# Single changes on a minibinder for immunity protein Imm1

The target is immunity protein Imm1, from Bacillota.

Target sequence: MQSRLEQDVIFTAESFTNNFADKGKLDFSIESLCCVDDILDELCDFELDEDNLDSVSSMAGCYIFEVARRNYGGKYYWITERKQPVLVTGEPNFSISILAFDKVKGRILNGQEDNIPYYFEGYIQAVQKGKETGYCATIV

Starting minibinder sequence: NIDYEEIIKRFEKAETDEEVAEAIKVLLEEFGDDEDLKEFLKRIDDDSFYRMLRVLQKNIEDPEFYRLAKLAYEMYGEEFILVFSFFFLMNLR

Computed backbone of the complex, before any changes:
Amino acid sequence: MQSRLEQDVIFTAESFTNNFADKGKLDFSIESLCCVDDILDELCDFELDEDNLDSVSSMAGCYIFEVARRNYGGKYYWITERKQPVLVTGEPNFSISILAFDKVKGRILNGQEDNIPYYFEGYIQAVQKGKETGYCATIV
Amino acid sequence: NIDYEEIIKRFEKAETDEEVAEAIKVLLEEFGDDEDLKEFLKRIDDDSFYRMLRVLQKNIEDPEFYRLAKLAYEMYGEEFILVFSFFFLMNLR
């Protein structure tokens, strides 16, 4: 399942880039997360039912996951009760976890206070702290 | 009587989205029964499955491609993130 889970996240992230290519440069760079945030801000204007909100959260969430994994490494694990992956960076020496589906969903529902670039900066700082001290956390 | 291996090999040999689309058409012509299509979906390898899903996504306005996409969602919507995300694209097009 783990190699299938990773493959699934990668394909879904690529699907996001293909479907939103006209919105900006989605090249899996950290800088591109501003473009992701703009896309999510536009989606706040739609009245998404629960299934559509979950679907878009998975698509954009996989993109954010791949930005994280490509820059900082890590391994995906499936969380059955949350119906989403977790990316865990730093094993075995430390463990910094992100839940990008939940974060996207929060961004769409709550707006600018949950902006993606700011969330990702928190992840970057936690990974650096992990490398230096063995710090472990789940970044919400 | 159904030769799933022959159809699966067609997907494996396909190199372009157009070739995958043709394989989907052959599949739907050969296996008109939903239960046969579900059995095919259980047997196809993951790489071919993802390429098939990409083509279904691009051609969702075709009723037969939609039908296959719906079956994939029913079987795998909780197991494959790409399949689950498919419904969002339908509502924004």
């Amino acid at each position: 399942m783990q190699s299938r889970l990773e493959q699934d996240v990668i394909f879904t992230a690529e699907s996001f880039t293909n479907n939103f290519a006209d919105k900006g440069k989605l090249d899996f760079s950290i800088e591109s997360l501003c473009c992701v945030d703009d896309i999510l801000d536009e989606l706040c204007d739609f009245e998404l039912d629960e299934d559509n909100l979950d679907s878009v959260s998975s698509m954009a969430g996989c993109y954010i996951f791949e930005v994280a994994r490509r820059n900082y490494g890590g391994k995906y694990y499936w969380i059955t009760e949350r119906k989403q992956p977790v990316l865990v960076t730093g094993e075995p020496n430390f463990s910094i976890s992100i839940l990008a589906f939940d974060k996207v969903k929060g961004r769409i529902l709550n707006g600018q206070e949950d902006n993606i670039p700011y969330y990702f900066e928190g992840y970057i700082q936690a990974v650096q702290k992990g490398k230096e001290t063995g710090y472990c956390a789940t970044i919400v | 009587n159904i030769d799933y291996e022959e159809i699966i090999k067609r997907f494996e040999k396909a190199e372009t989205d157009e070739e995958v689309a043709e394989a989907i058409k052959v599949l739907l012509e050969e296996f008109g029964d939903d239960e046969d299509l579900k059995e095919f979906l259980k047997r196809i390898d993951d790489d071919s499955f993802y390429r098939m899903l990409r083509v279904l996504q691009k051609n969702i306005e075709d009723p037969e491609f939609y039908r296959l996409a719906k079956l994939a969602y029913e079987m795998y919507g909780e197991e494959f993130i790409l399949v689950f995300s498919f419904f969002f694209l339908m509502n924004l097009r």

Every structure and every verdict on binding here comes from a structure prediction model's judgement of the interface; nothing has been measured in the lab.

## F88N

Problem: Does F88N strengthen or weaken the complex with the target? The baseline is the best design so far, which here is the starting design. F88 sits in helix 6 of the binder, and the change trades a large aromatic side chain for a small polar one.

Solution: It is predicted to do neither, so the baseline stays as it is. In the baseline, F88 rests against V56 and M59 of the target. N88 gives up that greasy contact and only lightly meets D51, N52 and S55, while the binder's S85 gains a hydrogen bond to S58. A plausible reading is that a polar side chain among polar target residues makes up for some of the lost packing.

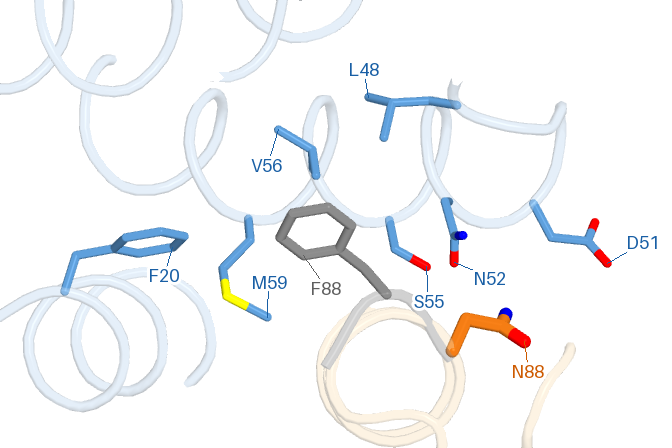
Close-up of F88N, with the old side chain in gray, the new one in orange and target residues including V56, M59, D51, N52 and S55 in blue. Each close-up shows one of several predicted models, with close polar atoms joined by dashes; the text counts only contacts that most of the models share.

## F84L

Problem: For binding to the target, is the F84L mutant an upgrade or a downgrade? F84 is also in helix 6. Leucine is still hydrophobic, but it is smaller and has no ring.

Solution: A downgrade, by prediction, and the baseline is unchanged. F84 packs against D54 and S55 of the target, and its backbone hydrogen-bonds to S55. The model does not settle on a reliable position for the mutant, so the fate of those contacts can't be read, and the contacts alone don't explain the result.

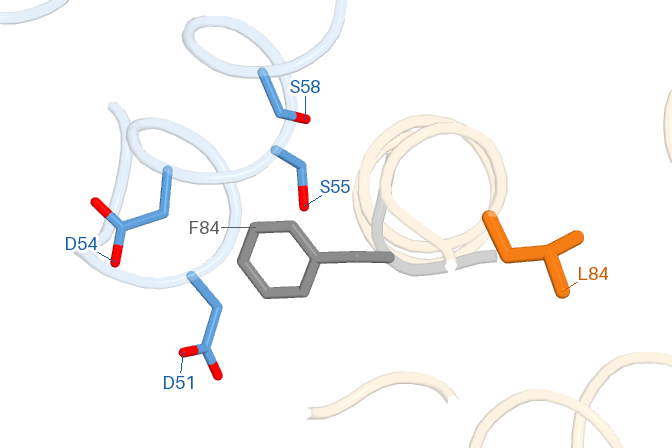
Close-up of F84L, the mutant laid onto the earlier design's pose, with target residues D51, D54, S55 and S58.

## Y50H

Problem: If we swap in the Y50H mutant, does the binder hold onto the target any differently? Y50 is in helix 4. The change replaces a phenol ring with a smaller, more polar ring.

Solution: Yes, it is predicted to lose hold, and the baseline keeps Y50. That tyrosine lies against Q7, D8 and F11 of the target. With histidine, the modelled placement is too uncertain to say which of these contacts survive. One likely reason is that a more polar ring is a poorer partner for the greasy F11.

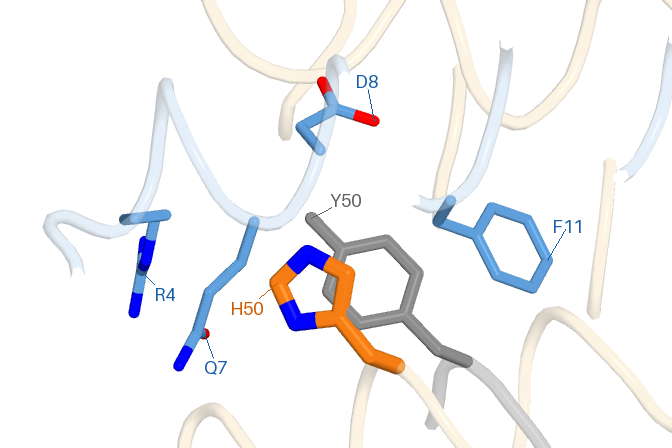
Close-up of Y50H, with target residues R4, Q7, D8 and F11.

## Y50F

Problem: Does Y50F strengthen or weaken the complex with the target? The position in helix 4 is the same, but this change keeps the aromatic ring and removes only its hydroxyl.

Solution: It is predicted to strengthen it, by a large margin, and F50 becomes part of the baseline. Oddly, F50 itself now does no more than brush F11, where Y50 packed on Q7, D8 and F11. The whole pose shifts, though, and neighbours pick up contacts: L53 packs on F11, Q57 hydrogen-bonds to N19, and L82 packs on D8. Perhaps a ring without a polar group is simply easier to bury here, but the gain shows up around position 50 more than at it.

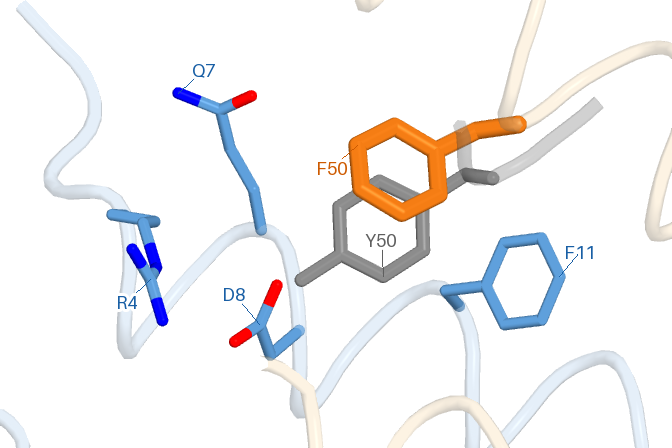
Close-up of Y50F, with target residues R4, Q7, D8 and F11.

## E79D

Problem: For binding to the target, is the E79D mutant an upgrade or a downgrade? Residue 79 is in helix 5. Both side chains carry a negative charge, and aspartate is shorter by one carbon.

Solution: An upgrade, by prediction, and D79 joins the baseline. E79 makes a salt bridge with the target's R4 and also a backbone hydrogen bond to it; D79 keeps only the backbone bond. The pose shifts again. D46 now packs on R4, and F50 packs on Q7 and D8, while L53 loses F11, Q57 loses N19 and L82 loses D8. The shorter acid may let the binder settle differently around R4, but with contacts both won and lost, that is a tentative reading.

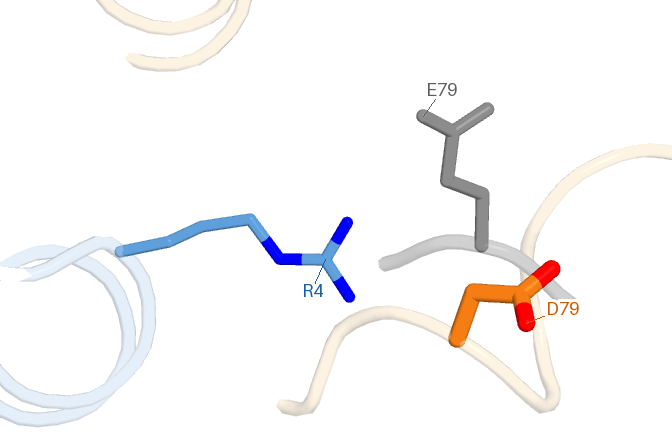
Close-up of E79D, with target residue R4.

## L82H

Problem: If we swap in the L82H mutant, does the binder hold onto the target any differently? L82 is in helix 6, and the change puts a polar ring where a greasy chain was.

Solution: Yes, it is predicted to lose hold badly, and the baseline keeps L82. The leucine packs on F11 and T12 of the target, while its backbone hydrogen-bonds to D8 and T12. No dependable placement emerges for the mutant, so its contacts can't be compared one by one. The likely cost is a polar group set beside F11, where a hydrophobic side chain fits better.

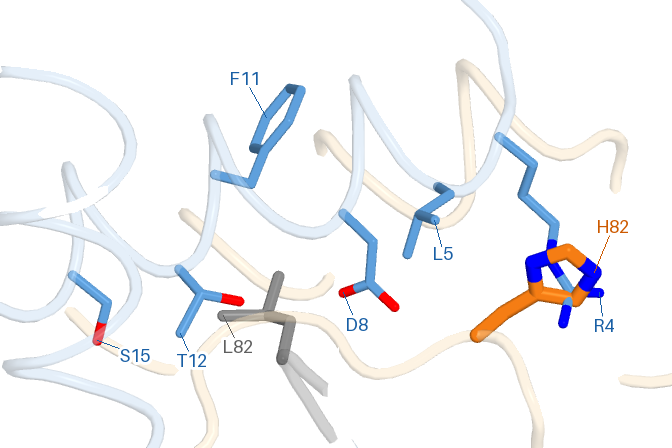
Close-up of L82H, the mutant laid onto the earlier design's pose, with target residues including D8, F11 and T12.

## I81N

Problem: Does I81N strengthen or weaken the complex with the target? I81 is the neighbouring residue in helix 6. Asparagine is close to it in size but polar.

Solution: It is predicted to weaken it severely, and the baseline keeps I81. The isoleucine packs on D8, T12, C62, W78, P85 and F101 of the target, with a backbone hydrogen bond to D8. N81 keeps no lasting contact with the target at all. The pose shifts: L53 reaches F11, Q57 bonds to N18 and L82 packs on D8, but D46 leaves R4 and F50 leaves Q7 and D8. The probable reason is that a polar side chain is a poor match for a largely hydrophobic surface that includes W78, P85 and F101.

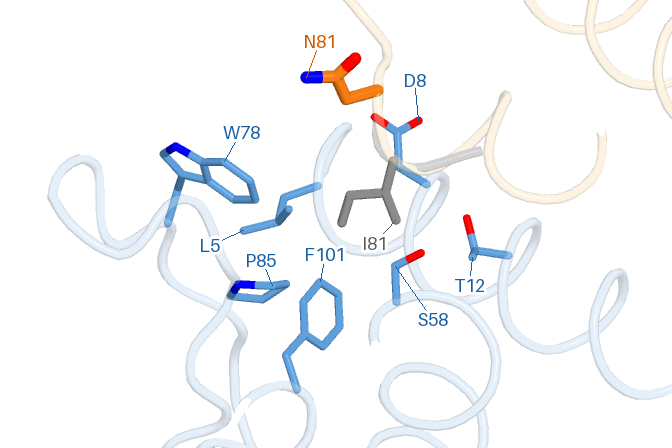
Close-up of I81N, with target residues including D8, T12, W78, P85 and F101.

## I81W

Problem: For binding to the target, is the I81W mutant an upgrade or a downgrade? This change stays hydrophobic at position 81 but adds a great deal of bulk.

Solution: A steep downgrade, by prediction, so I81 stays in the baseline. The same broad set of isoleucine contacts is at stake, from D8 and T12 to W78, P85 and F101. The model can't place the tryptophan mutant with confidence, so the new contacts are unknown. Size is the natural suspect: the large double ring may not fit where isoleucine does.

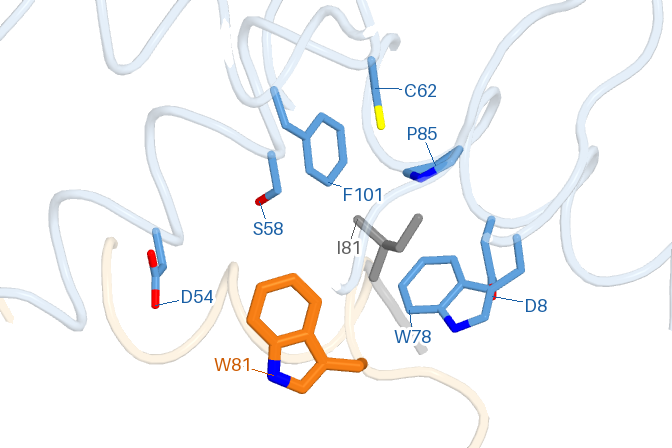
Close-up of I81W, with target residues including D8, C62, W78, P85 and F101.

## Q57E

Problem: If we swap in the Q57E mutant, does the binder hold onto the target any differently? Residue 57 is in helix 4. The two side chains are nearly the same size, but glutamate is negatively charged.

Solution: Yes, it is predicted to hold on better, and E57 joins the baseline. Q57 packs on S15 of the target and hydrogen-bonds to it. E57 keeps both contacts and adds a hydrogen bond to N19. The likely reason is that a charged carboxylate makes a strong hydrogen-bonding partner for these two polar residues.

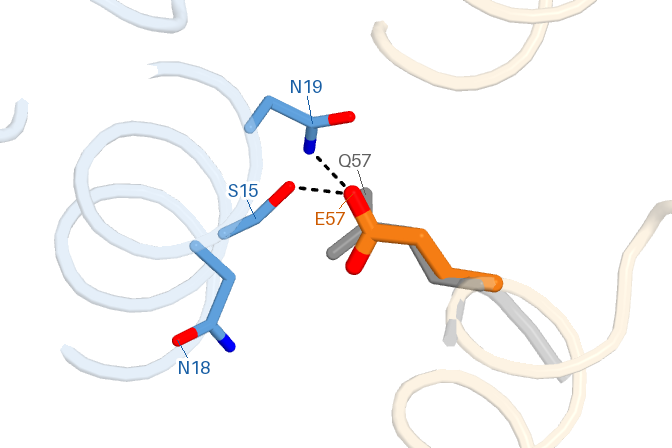
Close-up of Q57E, with target residues S15, N18 and N19.

## F84L, on the current baseline

Problem: Does F84L strengthen or weaken the complex with the target, now that the baseline carries F50, D79 and E57? The change in helix 6 is the same as before.

Solution: It is predicted to weaken it, this time by a large margin, and the baseline keeps F84. L84 retains the backbone hydrogen bond to S55 but loses the phenylalanine's packing on D54 and S55. Farther off, E57 no longer packs on S15, and F87 no longer packs on N52. The lost contacts agree with the direction of the result, though they hardly account for its size.

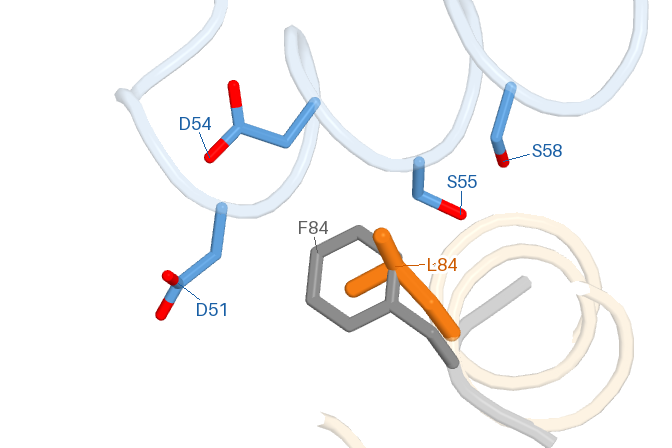
Close-up of F84L, with target residues D51, D54, S55 and S58.

## F80P

Problem: For binding to the target, is the F80P mutant an upgrade or a downgrade? F80 sits in the loop just before helix 6. Proline is smaller, rigid and not aromatic.

Solution: A severe downgrade, by prediction, and the baseline keeps F80. The phenylalanine packs on R4 of the target. The mutant's position is unclear in the model, so what proline touches is unknown. A fair inference is that the binder misses the aromatic ring, which suits a positively charged arginine.

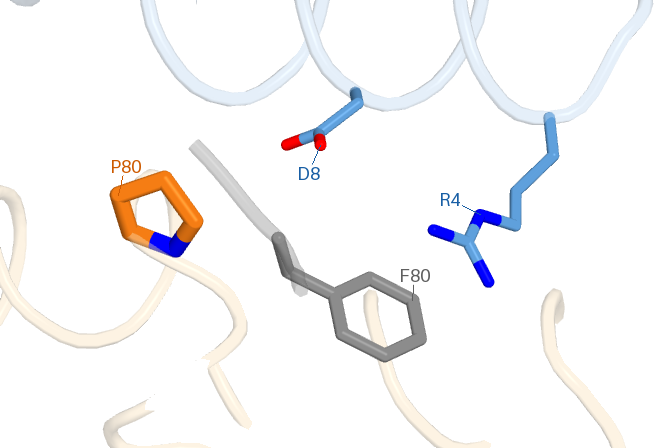
Close-up of F80P, the mutant laid onto the earlier design's pose, with target residues R4 and D8.

## V83G

Problem: If we swap in the V83G mutant, does the binder hold onto the target any differently? V83 is in helix 6, and the change removes its whole side chain.

Solution: Yes, it is predicted to lose hold badly, and the baseline keeps V83. The valine has no lasting contact with the target, whereas G83 gains a backbone hydrogen bond to T12. The pose shifts: D46 forms a salt bridge with R4, L53 packs on F11 and F86 packs on S55, but R51 leaves F11, and E57 loses its packing on S15 and its bond to N19. Since glycine tends to loosen helices, the damage may lie in the binder's own helix.

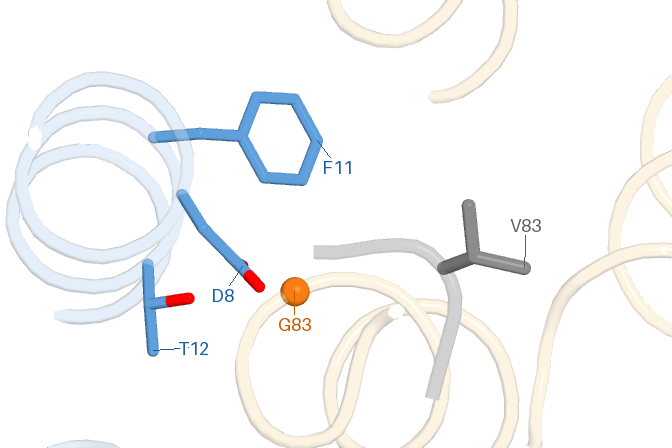
Close-up of V83G, the old binder laid onto the new pose, with target residues D8, F11 and T12.

## Y76K

Problem: Does Y76K strengthen or weaken the complex with the target? Y76 is in helix 5, and the change replaces an aromatic ring with a flexible, positively charged chain.

Solution: It is predicted to weaken it greatly, and the baseline keeps Y76. Neither side chain has a lasting contact with the target, so the effect is indirect. As the pose shifts, I81 loses both its packing on D8 and its backbone bond there, and R51 leaves F11; L53 gains F11, R54 bonds to S15 and L82 packs on D8. Possibly the tyrosine helps support the binder's own structure, a role lysine would fill poorly.

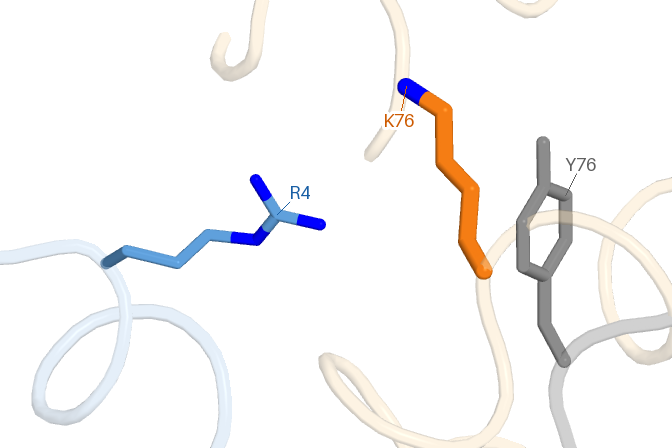
Close-up of Y76K, with target residue R4.

## I81G

Problem: For binding to the target, is the I81G mutant an upgrade or a downgrade? Here position 81 in helix 6 loses its side chain altogether.

Solution: A steep downgrade, by prediction, and I81 stays. G81 has no steady contact with the target, so both the packing and the backbone bond to D8 are gone. The pose shifts, and D79 and L82 lose their backbone bonds to R4 and D8, while R51 leaves F11. New contacts, including a D46 salt bridge with R4, L53 on F11 and an R54 bond to the backbone of F11, don't rescue it. The simplest inference is that nothing is left to fill the isoleucine's place.

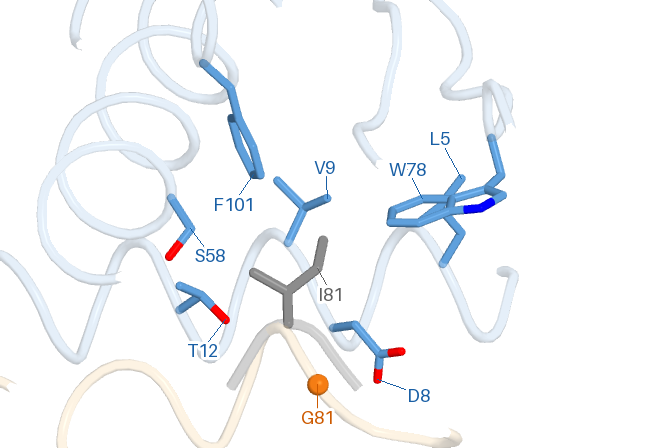
Close-up of I81G, with target residues including D8, T12, W78 and F101.

## F84A

Problem: If we swap in the F84A mutant, does the binder hold onto the target any differently? This change cuts the side chain at position 84 in helix 6 down to a single methyl group.

Solution: Not really; the prediction is about the same as before, and the baseline stays. A84 only grazes S55, where F84 packs on D54 and S55 and bonds to S55 through its backbone. F88 also loses a backbone bond to S55, and L89 its packing on N19. The contacts don't explain why this costs so little when leucine, the larger side chain, costs so much.

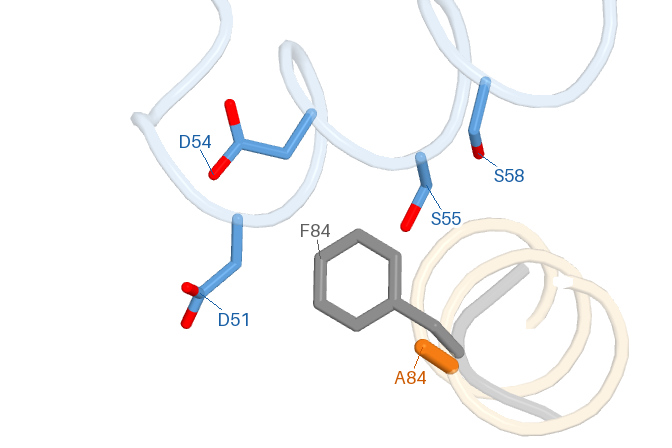
Close-up of F84A, with target residues D51, D54, S55 and S58.

## F80L

Problem: Does F80L strengthen or weaken the complex with the target? The change in the loop before helix 6 keeps a hydrophobic side chain but drops the ring.

Solution: It is predicted to weaken it greatly, and the baseline keeps F80. L80 packs on D8 instead of R4. D46 gains a salt bridge with R4, but D79 loses its backbone bond to R4, F84 its packing on S55 and F87 its packing on D51. As with proline, the missing aromatic ring beside R4 is the likely cause.

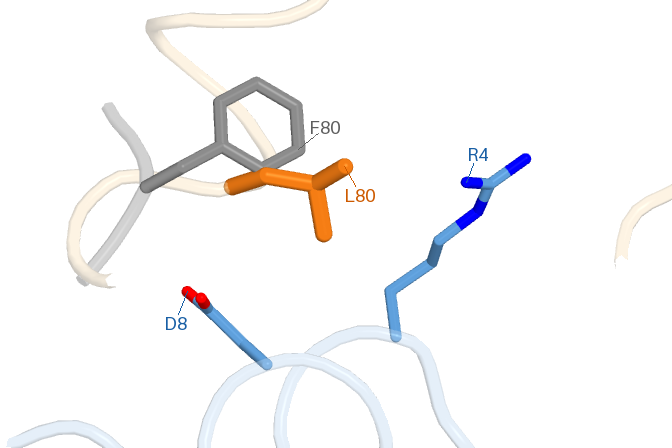
Close-up of F80L, with target residues R4 and D8.

## I81H

Problem: For binding to the target, is the I81H mutant an upgrade or a downgrade? The change gives position 81 a polar ring.

Solution: A severe downgrade, by prediction, and the baseline keeps I81. H81 still packs on W78 but loses the isoleucine's other contacts. The pose shifts: D46 leaves R4, F50 leaves D8 and R51 leaves F11, while L53 gains F11 and R54 bonds to S15 and to the backbone of F11. The ring's polarity probably suits this greasy surface badly.

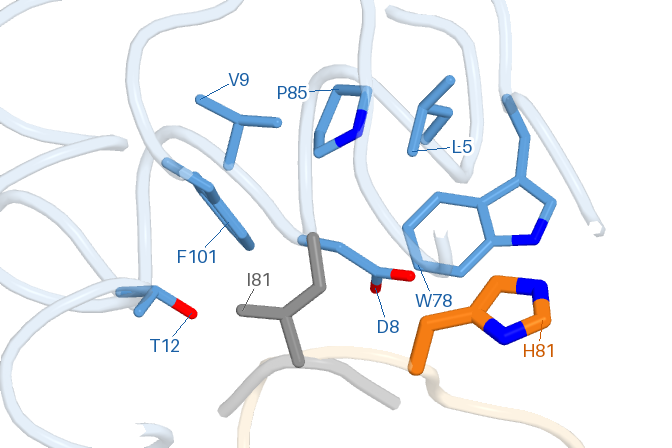
Close-up of I81H, with target residues including D8, T12, W78, P85 and F101.

## I81Y

Problem: If we swap in the I81Y mutant, does the binder hold onto the target any differently? Tyrosine brings a larger aromatic ring with a hydroxyl to position 81.

Solution: Yes, it is predicted to lose hold, and the baseline keeps I81. Y81 merely skims D54 and makes none of the isoleucine's contacts. D46 leaves R4 and F50 leaves Q7 and D8 as the pose shifts, while L53 reaches F11 and R54 bonds to S15 and to the backbone of F11. The side chain is probably too big for the isoleucine's place.

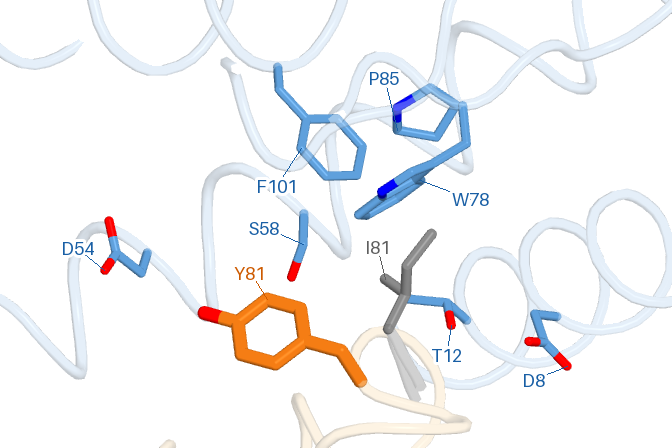
Close-up of I81Y, with target residues including D8, D54, W78, P85 and F101.

## The best design

The overall best is the baseline carrying Y50F/E79D/Q57E, predicted to bind far better than the starting design.

Final minibinder sequence: NIDYEEIIKRFEKAETDEEVAEAIKVLLEEFGDDEDLKEFLKRIDDDSFFRMLRVLEKNIEDPEFYRLAKLAYEMYGEDFILVFSFFFLMNLR

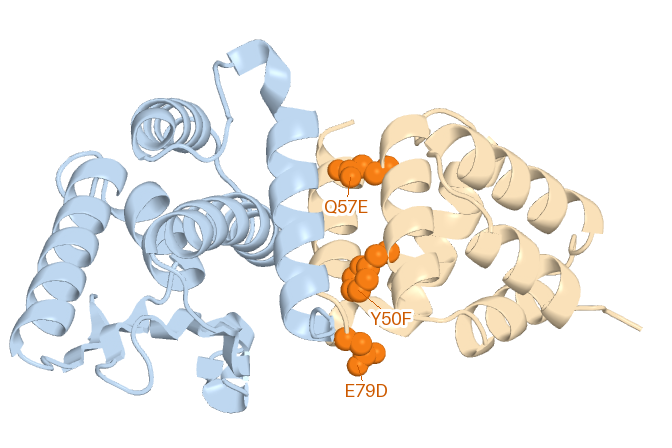
The whole final complex, with the target in pale blue, the binder in pale orange and the side chains that differ from the start as orange spheres.

## What this target wants from a binder

The predictions favor a hydrophobic core in helix 6. Position 81 matters most clearly: isoleucine meets D8, T12, C62, W78, P85 and F101, and polar, missing or oversized replacements all lose. Next to it, leucine at 82 suits F11 and T12, and histidine there is best avoided.

Around the target's R4, keep an aromatic ring at 80, since leucine and proline both fail, and a short acid at 79. At 50, phenylalanine is favored over tyrosine, and tyrosine over histidine. At 57, glutamate serves S15 and N19 better than glutamine does.

Positions 84 and 88 are less clear. Leucine at 84 is unfavorable, yet alanine is tolerated, and asparagine at 88 was neutral on the starting design. Finally, leave V83 and Y76 alone: neither touches the target steadily, but glycine at 83 and lysine at 76 are both predicted to cost a great deal.